User: The target is a bacterial DM2 domain-containing protein: MNAAFMKALTPSAALAAVVGAAALPRTEVVSKLWAYIKKNGLQDAVNKRNINADAKLKEIFGKAQVTMFELAGLIGKHLK

The starting design is a 76-residue minibinder: SAKEKADEFGNALLMFIKMVKQDPNLESSKKDFREAARIVDVDPKKVEKIVKEAKSPQDLIKGFYNLYQEFVKENQ

Modelled complex:
């Protein structure tokens, strides 16, 4: 895995509500976010590419639903 | 900025890998690959070349990773 993927990054307050506040690698952010989505049943039942926002994810999305690939961009805005 | 784009590109690659792990079907992976590459503005000609040559979802992951590395190298 490329070194850029292993560098610890600090989540925003909104993202930290889902993945925790500790600095962590991008790979761990994606894994934790994915685990949260699955645990809370947030994949759309008809189109699994779509993620339906709960209260926490709405602070990240800014709307009720995004695609998995839109989420890639949103994660970037919430990691420093 | 190039840094923001590289981060988005890396996130898209990681998301694509997760989707392949959940459903390692070549045809659905080709569809997902096209969409992921679209989000990060990869040249459609490069996208279709990789899709045409892919024999497995793993080939698509390798192709996406190579595109990511090319982007990072070109924008250093």
């Amino acid at each position: 895995m490329n070194a850029a993927f292993m560098k610890a990054l600090t989540p925003s307050a909104a993202l930290a509500a889902v993945v925790g506040a500790a600095a962590l690698p991008r790979t761990e952010v994606v894994s934790k976010l994915w685990a949260y989505i699955k645990k809370n049943g947030l994949q759309d039942a008809v189109n699994k590419r779509n993620i339906n926002a709960d209260a926490k994810l709405k602070e990240i999305f800014g709307k009720a639903q995004v695609t998995m690939f839109e989420l890639a961009g949103l994660i970037g805005k919430h990691l420093k | 900025s190039a840094k923001e784009k590289a981060d988005e590109f890396g996130n898209a690659l990681l998301m694509f890998i997760k989707m392949v792990k959940q459903d390692p079907n070549l045809e659905s992976s080709k569809k997902d690959f096209r969409e992921a590459a679209r989000i990060v503005d990869v040249d459609p000609k490069k996208v279709e070349k990789i899709v045409k040559e892919a024999k497995s979802p793993q080939d698509l992951i390798k192709g996406f990773y190579n595109l990511y590395q090319e982007f990072v190298k070109e924008n250093q």

How does it sit on the target?

Expert: All structures and effects here come from computation, and none from experiment. The binder's first helix supplies most of the interface. Its Asp7 and Asn11 make polar contacts with target Arg26, while its Leu14, Met15 and Met19 cover a hydrophobic surface that includes target Phe5, Val30, Met68 and Leu71. The second helix gathers around target Phe69, and Tyr68 of the fourth rests against target Phe5.

User: What does D32W do in the binder's second helix?

Expert: Binder Asp32 forms a salt bridge with target Arg49 and lies against target Phe69. The mutant is predicted to bind about as well as the start, which remains the incumbent, the best design so far. Tryptophan touches both residues, so its added surface may offset the lost salt bridge.

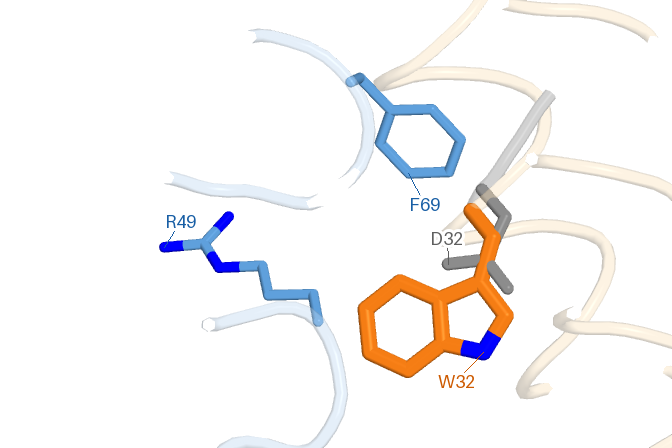
D32W, with the old side chain in gray, the new one in orange, and target Arg49 and Phe69 in blue. In every panel, a dashed line is a polar contact in that particular model; the text follows the consensus of the predictions, so the two can differ.

User: What about E35Q, a turn further along?

Expert: Binder Glu35 leans on target Phe69. The predicted effect is neutral, and the swap is set aside. Glutamine keeps that contact with a similar shape, suggesting that the negative charge is dispensable.

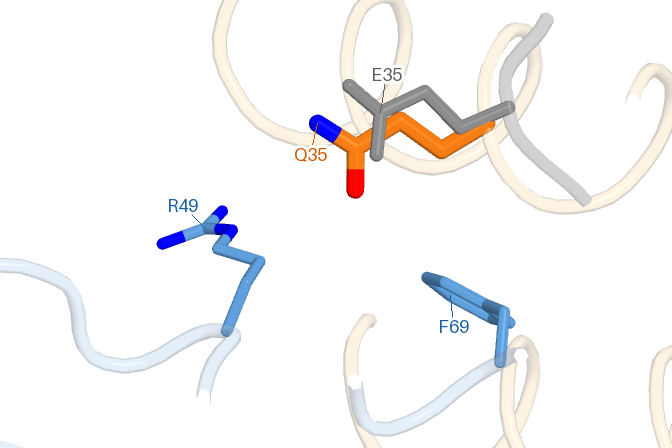
E35Q beside target Arg49 and Phe69.

User: And I39L?

Expert: Binder Ile39, also in the second helix, is another neighbor of target Phe69. This swap is expected neither to help nor to hurt, so isoleucine stays. Leucine reaches the same ring and probably offers equivalent hydrophobic surface.

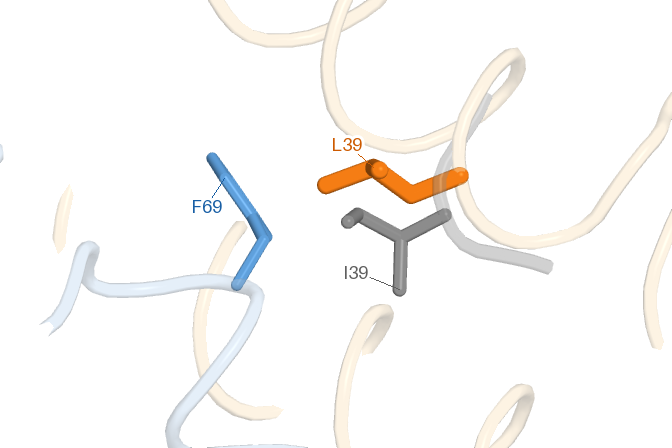
I39L next to target Phe69.

User: How does A12T fare in the first helix?

Expert: Binder Ala12 only grazes target Ala72. Predicted binding is about the same, leaving the start as incumbent. Threonine reaches target Phe69, but binder Ile39 loses that ring and binder Asn11 no longer packs against target Arg26. The gain and losses may cancel.

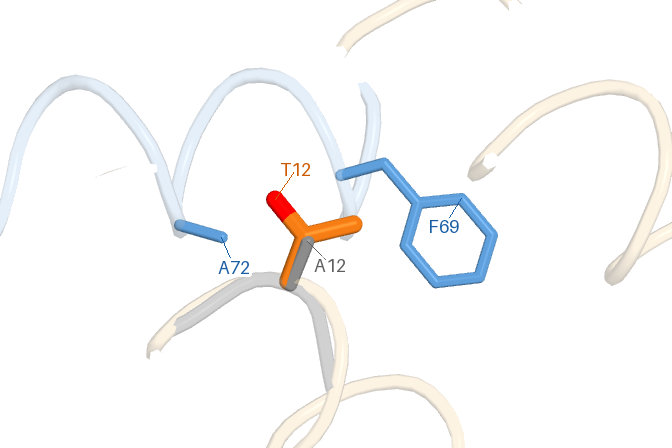
A12T with target Phe69 and Ala72.

User: What happens with M15L?

Expert: Binder Met15, in the first helix, lies against target Met68 and Leu71. The mutant is predicted to bind far better and becomes the incumbent. Leucine keeps both contacts and adds target Val30 and Ala72, while binder Glu8 also reaches that alanine. The likely reason is shape: a branched, less flexible side chain can fill this hydrophobic hollow broadly and gives up less freedom on binding.

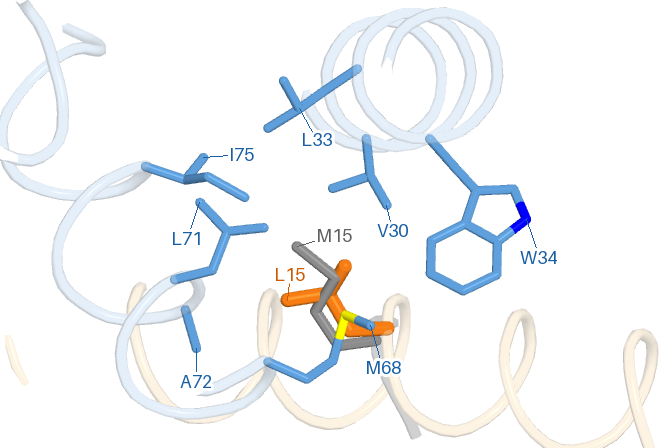
M15L among target Val30, Trp34, Met68, Leu71 and Ala72.

User: With that carried forward, what does K31D do?

Expert: Binder Lys31, in the second helix, touches target Arg49, putting two positive charges close together. Reversing the charge makes no appreciable difference to predicted binding, and lysine stays. Aspartate hardly reaches the arginine, so any relief from repulsion may be balanced by lost contact.

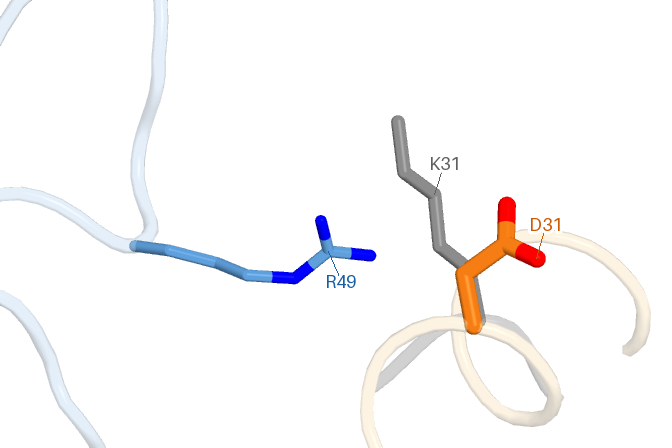
K31D near target Arg49.

User: How about E35K?

Expert: Binder Glu35 still rests on target Phe69. The predicted effect is positive, and the swap joins M15L in the incumbent. Lysine lies against the same ring, while binder Leu15 loses its contact with target Met68, so the contacts do not explain the gain. Since glutamine makes no difference here, the positive charge or longer chain may matter, though that comparison is on the starting design.

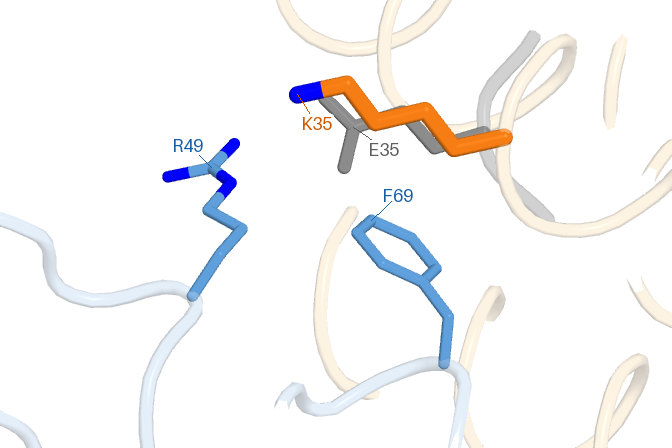
E35K beside target Arg49 and Phe69.

User: What does A12L do?

Expert: Binder Ala12 has just its marginal contact with target Ala72. This swap is expected to help, and the incumbent takes it on. Leucine settles against target Phe69 and Ala72. Elsewhere, binder Leu15 gains target Trp34, and binder Asp23 forms a salt bridge with target Arg49. Leucine plausibly fills a gap that the smaller, more polar threonine cannot, although the two swaps are made on different backgrounds.

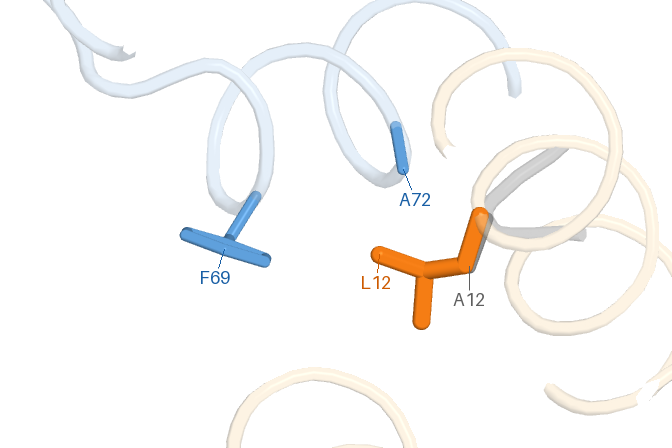
A12L with target Phe69 and Ala72.

User: And D23E, in the loop after the first helix?

Expert: Binder Asp23 holds that salt bridge to target Arg49. The mutant is predicted to bind much like the incumbent and is not kept. Glutamate preserves the bridge, and binder Gln22 gains a hydrogen bond to target Trp34. The loop seems able to accommodate either acid.

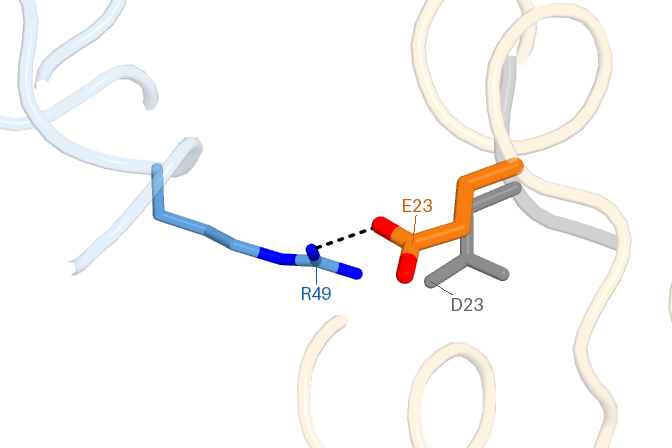
D23E near target Arg49.

User: What comes of I39V?

Expert: Binder Ile39 sits against target Phe69. The predicted effect is negligible, so the incumbent stands. The shorter valine scarcely meets the ring. Taken with the leucine mutant, this suggests that the contact contributes little.

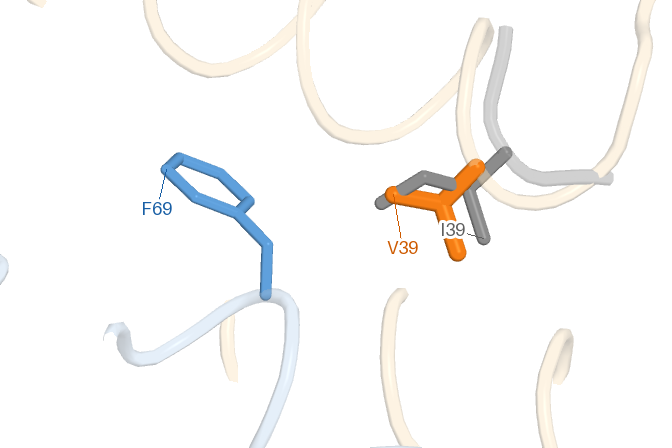
I39V next to target Phe69.

User: What about Y65M in the fourth helix?

Expert: Binder Tyr65 only brushes target Met1, Asn2 and Phe5. Predicted binding holds level, and tyrosine stays. Methionine makes no lasting contact with the target, and there is probably little to lose at this edge.

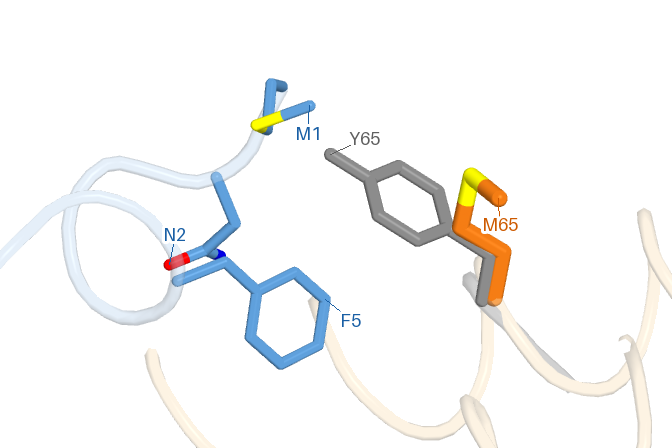
Y65M with target Met1, Asn2 and Phe5.

User: How does G10W fare?

Expert: Binder Gly10, in the first helix, is just within reach of target Phe5 and Arg26. The mutant is predicted to bind worse and is dropped. Tryptophan contacts both, but binder Leu13 and Leu14, which touch target Phe5 in the incumbent, no longer do. The bulky ring appears to displace packing that is worth more than its own.

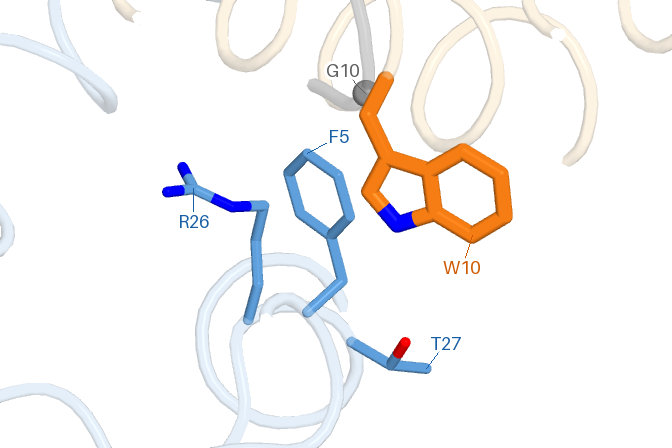
G10W among target Phe5, Arg26 and Thr27.

User: And D7L, a turn earlier?

Expert: Binder Asp7 lies against target Arg26 and forms a salt bridge with it. The predicted effect is negative, so aspartate stays. Leucine still touches the arginine and makes a backbone hydrogen bond to it, but the bridge is gone, and binder Asn11 loses both its hydrogen bond and its packing there. The acid probably holds the arginine in place for a small polar network.

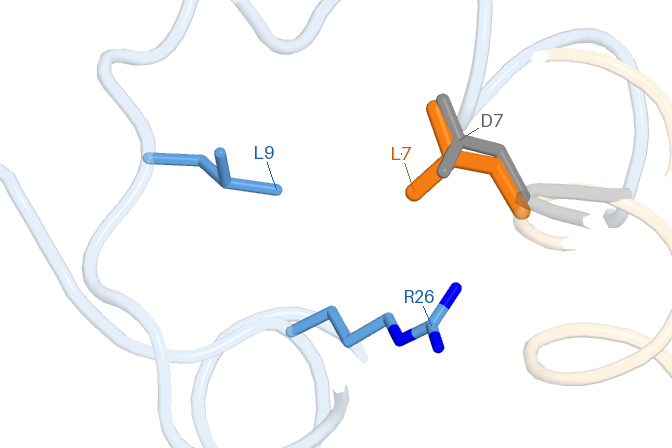
D7L with target Leu9 and Arg26.

User: What does F16W do?

Expert: Binder Phe16, in the first helix, makes only glancing contact with target Met68. The swap is expected to hurt and is left out. Tryptophan packs against that methionine, but binder Leu15 trades target Trp34 for Ile75, and binder Asp23 loses its bridge to target Arg49. The larger ring may shift how the helix sits.

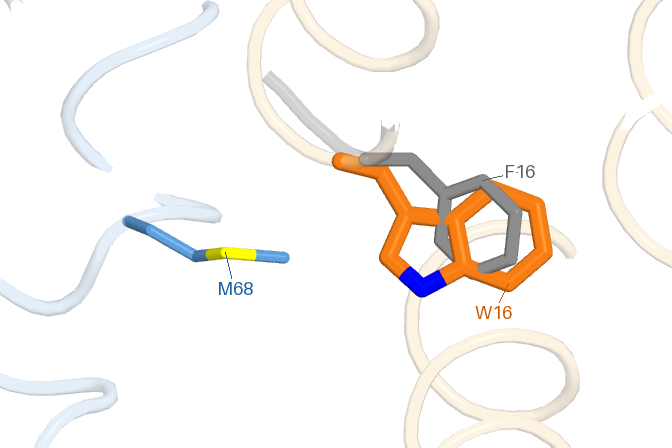
F16W next to target Met68.

User: How about K18L in the same helix?

Expert: Binder Lys18 hydrogen-bonds to target Ser31 and touches both it and target Trp34. No real change in binding is predicted, and the incumbent stands. Leucine meets target Val30 and Trp34, while binder Asn11 loses packing against target Arg26. Hydrophobic contact seems to make up for the hydrogen bond without surpassing it.

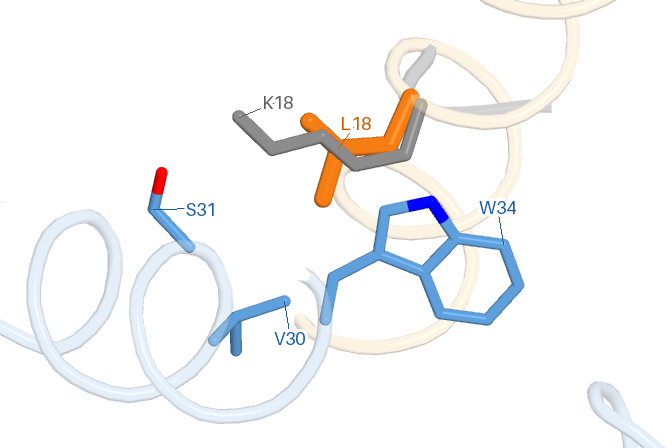
K18L among target Val30, Ser31 and Trp34.

User: What happens with Y68W?

Expert: Binder Tyr68, in the fourth helix, rests on target Asn2 and Phe5. The predicted effect is neutral, so tyrosine is retained. Tryptophan keeps both contacts and adds target Ala4, which is perhaps too peripheral to matter.

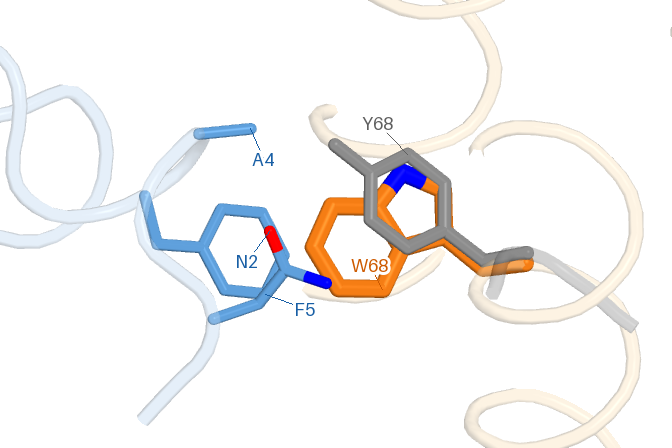
Y68W with target Asn2, Ala4 and Phe5.

User: And Y65H?

Expert: Binder Tyr65 skims target Met1, Asn2 and Phe5. This mutant is expected to bind about as well as the incumbent and does not replace it. Like methionine, histidine finds no stable contact, again suggesting that the position adds little to the interface.

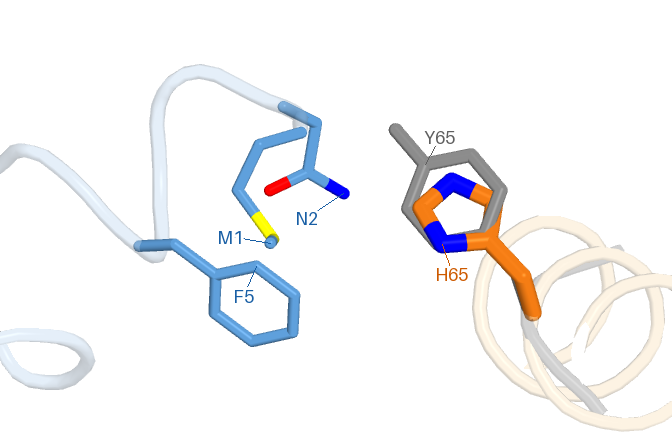
Y65H with target Met1, Asn2 and Phe5.

User: Which design comes out best overall?

Expert: The one carrying A12L, M15L and E35K. It is predicted to bind far better than the start, and its interface is modelled with confidence. Its sequence is: SAKEKADEFGNLLLLFIKMVKQDPNLESSKKDFRKAARIVDVDPKKVEKIVKEAKSPQDLIKGFYNLYQEFVKENQ

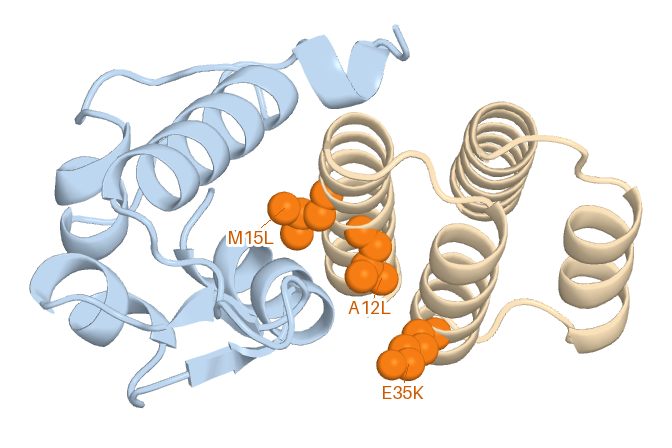
The whole final complex, with the target in pale blue, the binder in pale orange, and the side chains from A12L, M15L and E35K as orange spheres.

User: So what does this target want from a binder?

Expert: The predictions favor a helix that presents medium-sized hydrophobic side chains. Leucine at binder position 15 gives the largest gain and ends up against target Val30, Trp34, Leu71 and Ala72. Binder Leu12 spans target Phe69 and Ala72, while binder Leu13 and Leu14 cover target Phe5.

Around that core, they favor an acid at binder position 7, working with binder Asn11 to hold target Arg26, and lysine at binder position 35 beside target Phe69. Target Arg49 pairs with binder Asp23 and Asp32, though glutamate serves equally at the former and, on the starting design, tryptophan at the latter. Binder positions 18, 31, 39, 65 and 68 tolerate the swaps tried without benefiting.

The things to avoid are trading the acid at binder position 7 for a hydrophobic residue and putting tryptophan at binder position 10 or 16, where it gains contacts of its own but its neighbors lose some of theirs.